Engineer: The target is a 4'-phosphopantetheinyl transferase domain-containing protein from Acidithiobacillus.

Target sequence: MEDKRPGFLRPYSRAVAEYLARRLTGDAGLQLQKDNYGRPFLSGSRLNVSISHSGRCLIIALATAEVGVDIEYIRNPATWPDLYRWINCPEDRWPTPTEQEFLACWTAKESILKMLPGGFDYGVQRVSVPTSASGAWHPVWVDERRFFLRILPCWKSMIASIALTDLEVVLPFLLTSPLPEVQNA

Starting minibinder: MKKKLKLKLPKLDEIDEDDELDLAILFIFVEDDKIYVRFSYQYKDKKTKKIKSAISEIVFTAIFEEEE

Analyst: All structures and binding outcomes here are computed, not measured.

Engineer: Binder L12 grazes target R23 and L24; binder V37 has no steady contact. Tell me if L12W with V37L compromises predicted binding.

Analyst: Yes, it does. W12 packs against target L20 and R23, and L37 brushes target W155. The binder shifts, perhaps to accommodate the bulky tryptophan. The starting design remains the reference.

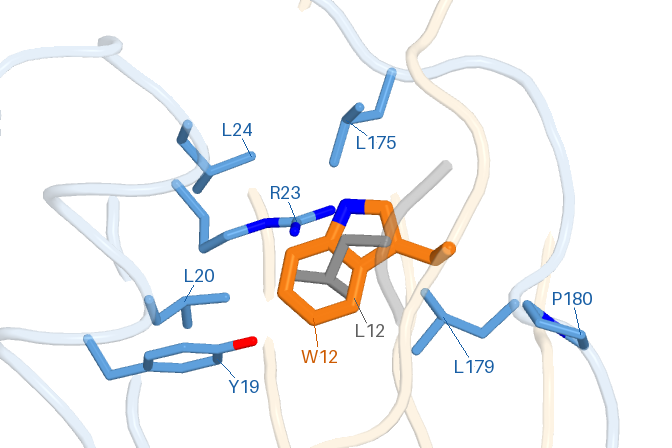
L12W near target L20 and R23, with the old side chain gray, the new one orange and target residues blue. Throughout, dashed lines are the polar contacts of just the one model drawn; some don't hold up in repeat predictions, and the text doesn't count them.

Engineer: Binder I25 rests on target I59 and I162, and binder L26 on target L20. Would the I25A, L26V variant bind better or worse?

Analyst: Worse than the reference, as modelled. V26 keeps L26's contacts, including a backbone hydrogen bond to target I60, but A25 reaches only target A61. Alanine probably leaves hydrophobic space unfilled.

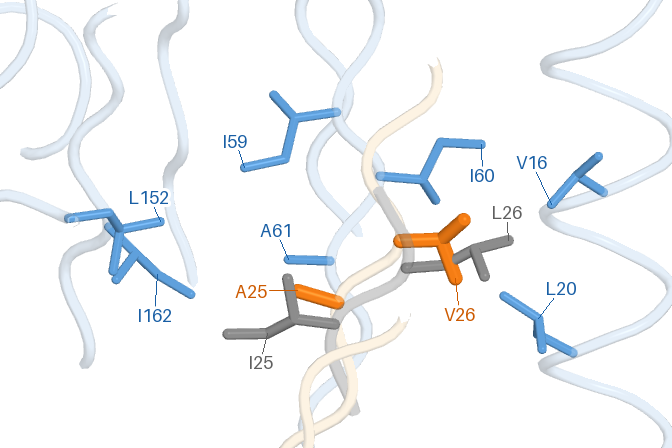
I25A and L26V among target L20, I59, A61 and I162.

Engineer: Binder L23 touches target I162 and L164; binder F27 touches target I59, L152 and W155. With L23D and F27M, is binding tightened or loosened?

Analyst: Loosened, by the look of the prediction. D23 loses L164, and M27 trades L152 for target M158. Placing a charge against hydrophobic residues is a likely cost.

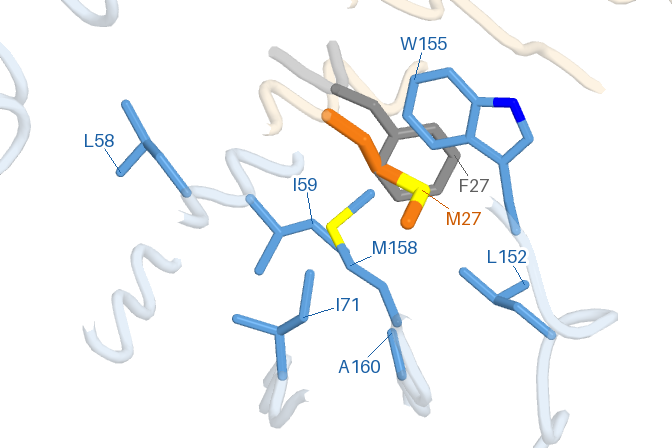
F27M beside target I59, L152, W155 and M158.

Engineer: Binder L9 lies against target Y19, while binder L12 skims target R23 and L24. Tell me if L9A with L12M compromises binding.

Analyst: Yes, predicted binding is severely compromised. No reliable pose emerges, so lost packing on Y19 is only a possible explanation.

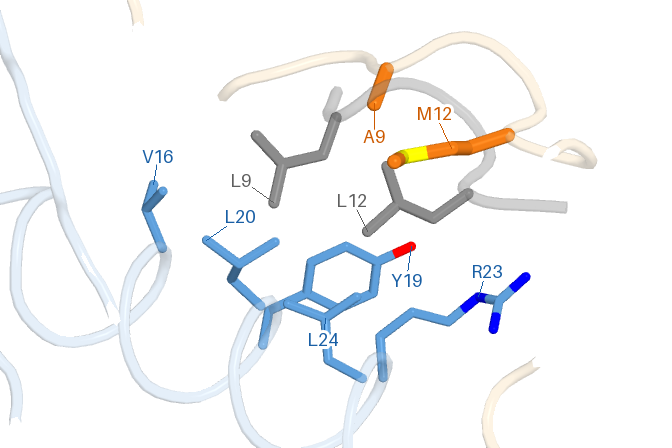
L9A and L12M laid onto the earlier design's pose, near target Y19, R23 and L24.

Engineer: Binder L5 contacts target Y12, and binder I28 contacts target L9 and L58. Would the L5F, I28H variant bind better or worse?

Analyst: Far worse in the prediction, with its placement too uncertain to read contacts. Polar histidine may suit that hydrophobic patch poorly, though the larger F5 could also contribute.

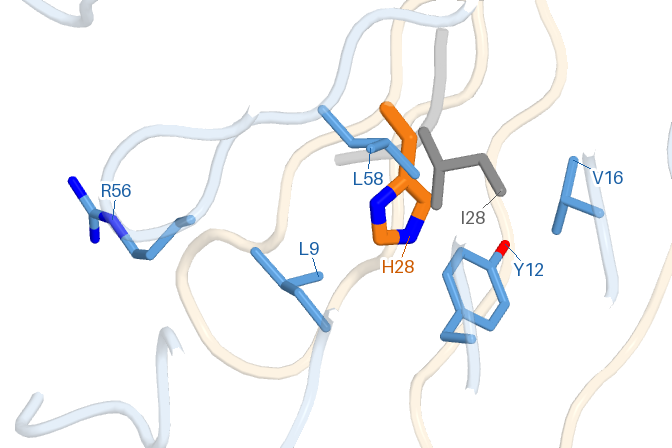
I28H near target L9, V16 and L58.

Engineer: Take binder L12 again, at the edge of target R23 and L24, and binder I28, on target L9 and L58. With L12D and I28V, is binding tightened or loosened?

Analyst: Loosened, as computed. V28 preserves the old contacts, but D12 finds no steady partner and binder L5 leaves target Y12. That suggests aspartate is the costlier replacement.

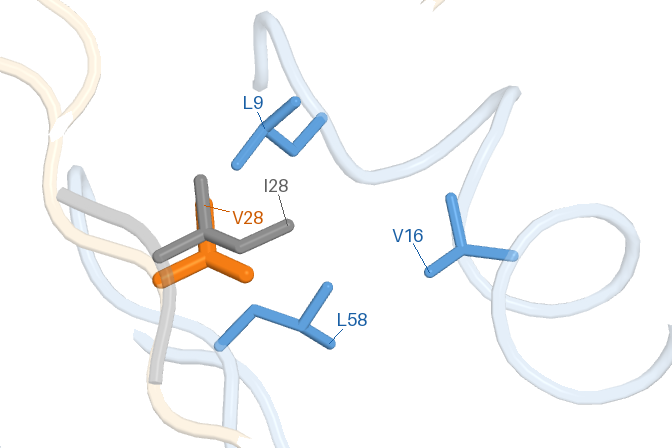
I28V beside target L9, V16 and L58.

Engineer: Binder Y41 and A54 have no lasting target contacts. Tell me if Y41L with A54N compromises binding.

Analyst: No, predicted binding is about the same. L41 only grazes target L24 and N54 stays unengaged, which probably explains it. Neither is kept.

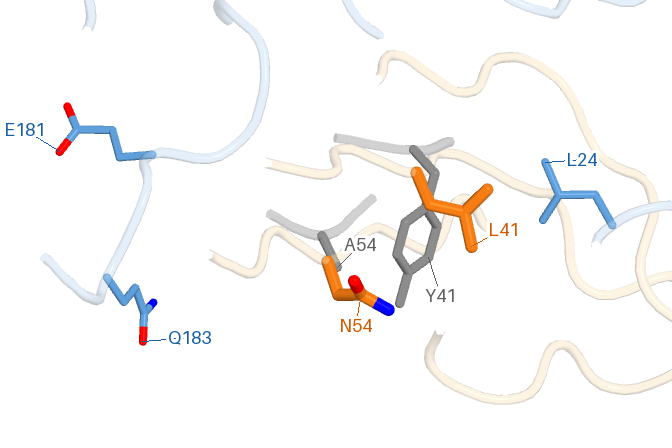
Y41L and A54N with target L24, E181 and Q183.

Engineer: Binder L7 brushes target V16; binder K44 has no steady partner. Would the L7V, K44R variant bind better or worse?

Analyst: Better than the reference, the prediction says. V7 settles against V16, R44 lightly touches target E168, V169 and P172, and binder K3 gains target Y12. Closer packing or attraction to acidic E168 could be responsible. Both replacements enter the reference.

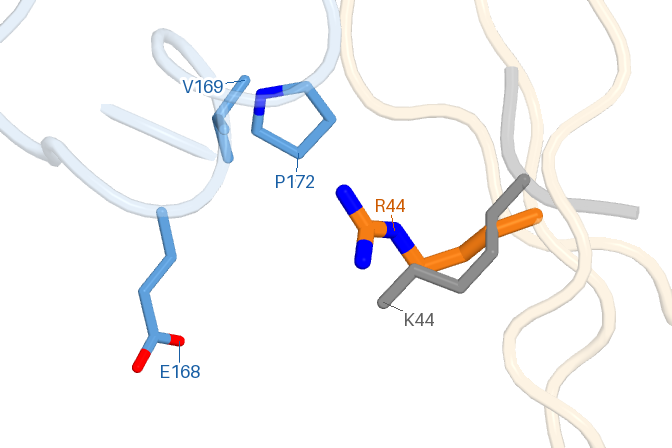
K44R near target E168, V169 and P172.

Engineer: Binder L21 sits on target L47; binder F29 covers target R56, C57, K156 and M158. With L21F and F29K, is binding tightened or loosened?

Analyst: Loosened, in the model. F21 adds contacts, including target L24 and F173, and K29 hydrogen-bonds to K156's backbone. But the pose moves, K29 leaves R56, and binder E31 loses its salt bridge to R56. Lysine may be unwelcome between positive neighbors.

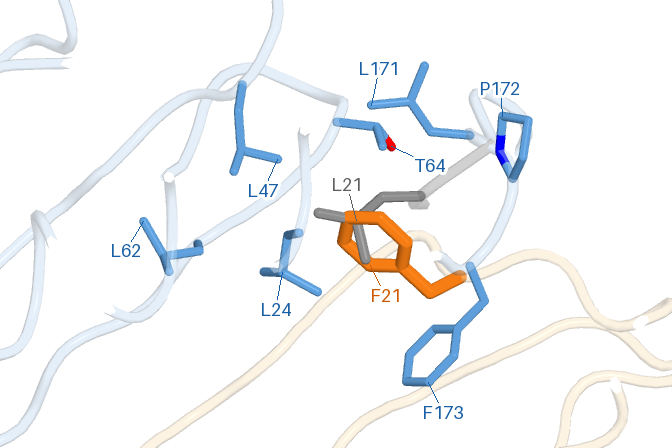
L21F among target L24, L47, T64 and F173.

Engineer: Binder L21 meets target L47, and binder I51 skims target P172. Tell me if L21F with I51F compromises binding.

Analyst: Yes, modelled binding suffers. F21 touches target L24, L47 and L62, while F51 grazes target E168 and V170. The pose moves again, so the ring at 21 may gain contacts at the expense of fit elsewhere.

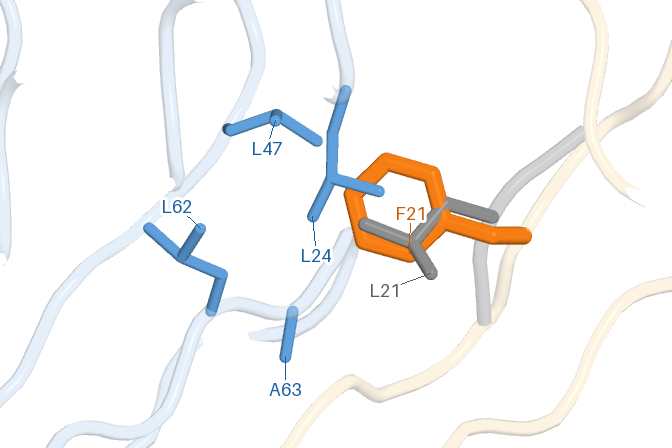
L21F beside target L24, L47 and L62.

Engineer: Binder I28 now leans on target L58, and binder F29 on target R56, C57, K156 and M158. Would the I28V, F29M variant bind better or worse?

Analyst: Neither; the prediction is about the same, and the reference stands. V28 retains only the backbone hydrogen bond to L58, while M29 meets target R56, C57 and W155. Methionine seems an adequate nonpolar substitute.

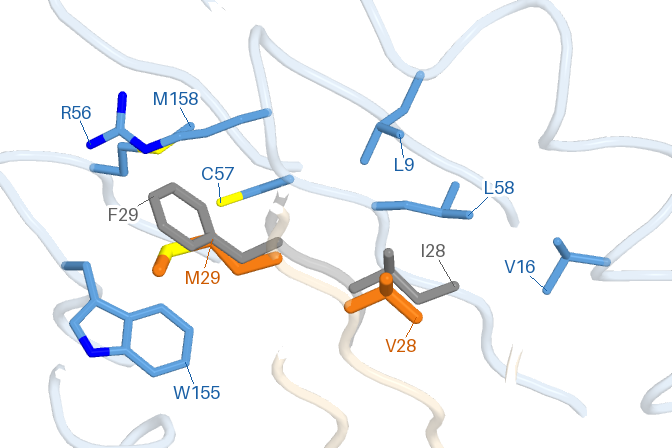
I28V and F29M with target R56, C57, L58 and W155.

Engineer: Binder F27 contacts target I59, I71, L152 and W155; binder I28 contacts target L58. With F27V and I28W, is predicted binding tightened or loosened?

Analyst: Seemingly neither, so the reference stays. V27 touches target I59, W155 and M158, and W28 spans target L9, V16 and L58. Extra packing at 28 may offset the lost ring at 27.

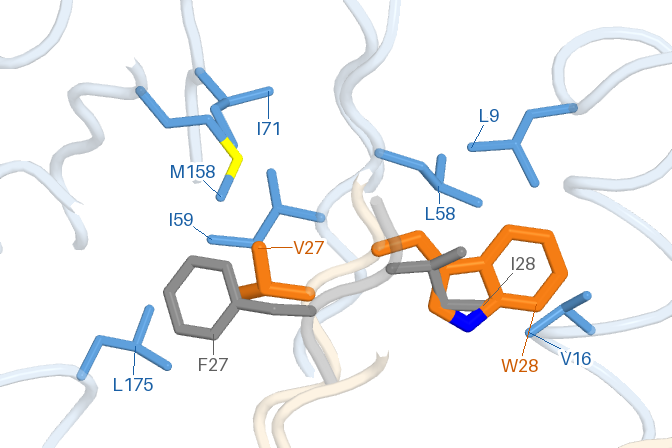
F27V and I28W among target L9, V16, L58 and I59.

Engineer: Binder L5 rests against target Y12, and binder F64 against target F8 and Y12. Tell me if L5V with F64E compromises binding.

Analyst: Yes, weaker binding is expected. V5 loses steady contact and E64 scarcely reaches Y12. Together they probably strip hydrophobic cover from these target rings.

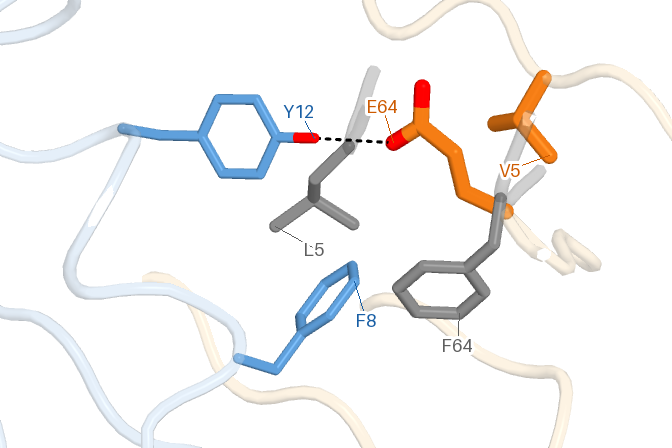
L5V and F64E near target F8 and Y12, with the old binder laid onto the new pose.

Engineer: Binder L21 touches target L47, and binder Y43 hydrogen-bonds to target L24's backbone. Would the L21K, Y43E variant bind better or worse?

Analyst: Far worse than the reference, as computed. K21 merely brushes L24, and E43 has no stable contact. Losing both the packing and the hydrogen bond, while bringing charges near leucines, is the likely reason.

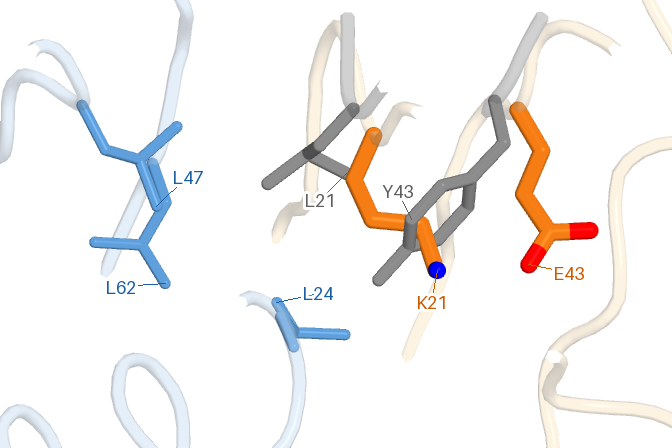
L21K and Y43E near target L24, L47 and L62.

Engineer: Binder K11 grazes target R23. Binder V30 touches target F8 and L9 and pairs with target R56's backbone. With K11D and V30A, is binding tightened or loosened?

Analyst: Tightened, by the look of the prediction, making this the reference. A30 loses F8 but keeps the rest, and D11 still only grazes R23. Binder L21 and I25 gain target L24 and F173, respectively. Reversing the charge near arginine may help, though the local contacts don't explain the gain.

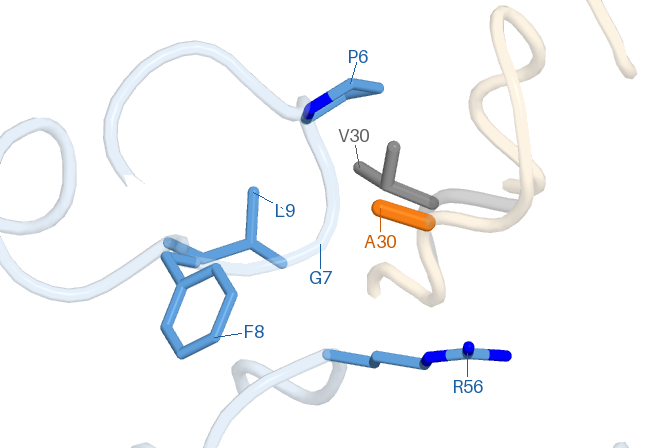
V30A beside target F8, L9 and R56.

Engineer: Binder L21 now contacts target L24, L47 and T64; binder F27 contacts target I59, L152, W155 and M158. Tell me if L21F with F27K compromises binding.

Analyst: Yes, predicted binding falls sharply. F21 moves to target L171, and K27 retains just I59 and W155. Charge in that hydrophobic pocket is probably costly, and F21 may add to the damage.

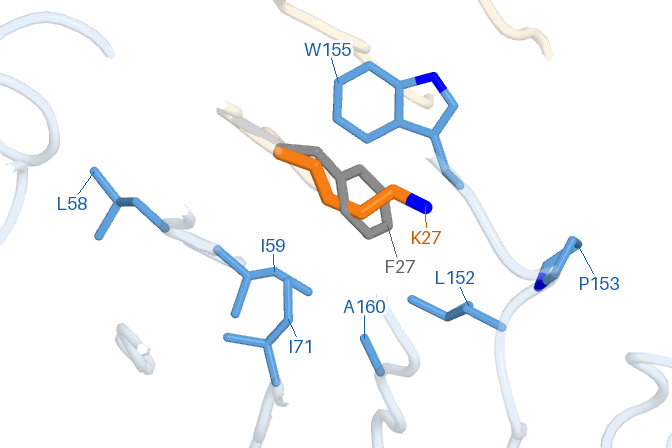
F27K among target I59, L152 and W155.

Engineer: Binder S40 touches target F173 and hydrogen-bonds to target L174's backbone. Binder E57 skims target W155 and L179 through V182. Would the S40K, E57W variant bind better or worse?

Analyst: Better, as modelled, and both replacements are kept. In a shifted pose, K40 retains F173 but loses the hydrogen bond. W57 packs against target L179 and P180 and hydrogen-bonds to target P178's backbone. Tryptophan plausibly suits this nonpolar loop better than glutamate, though its effect isn't isolated.

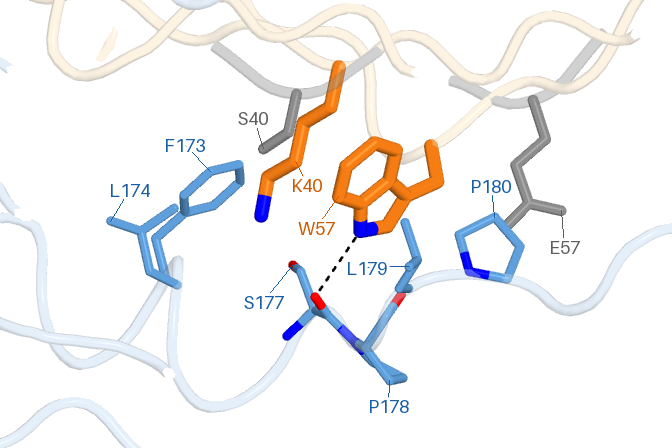
S40K and E57W near target F173, P178, L179 and P180, with the old binder laid onto the new pose.

Engineer: Which design is best overall?

Analyst: That one, carrying L7V, K11D, V30A, S40K, K44R and E57W. It is predicted to bind far better than the start, with a confidently modelled interface.

Final sequence: MKKKLKVKLPDLDEIDEDDELDLAILFIFAEDDKIYVRFKYQYRDKKTKKIKSAISWIVFTAIFEEEE

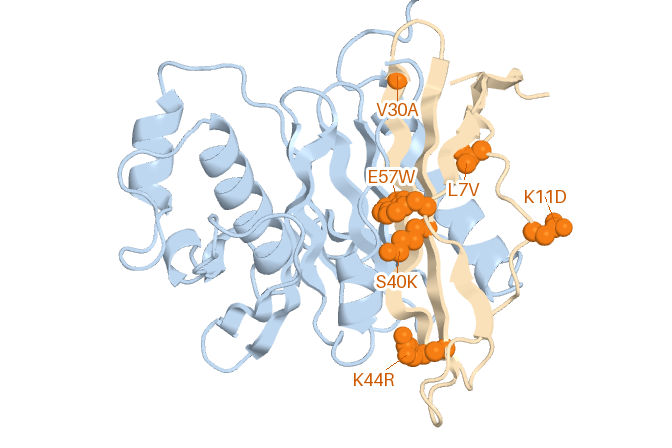
The final complex, with the target pale blue, the binder pale orange and side chains that differ from the start as orange spheres.

Engineer: What does this target want from a binder?

Analyst: The predictions favor a strand whose backbone pairs with the target's, through binder L21, A24, L26, I28 and A30. Its packing side chains should be nonpolar: leucine at 21 against target L47, and isoleucine at 25 against target I59 and I162. Binder positions 27 to 29 tolerate some changes in hydrophobic size, and alanine suffices at 30.

Around that strand, they favor hydrophobic cover: binder L5 and F64 on target Y12, binder V7 on target V16, binder L9 and L12 along target Y19 to L24, and binder W57 on target L179 and P180.

They disfavor charges at binder positions 21, 23, 27, 29 and 64, phenylalanine at 21, histidine at 28, alanine at 9 or 25, and replacing L5 or L12. Because the replacements come in pairs, each single-position preference remains an inference.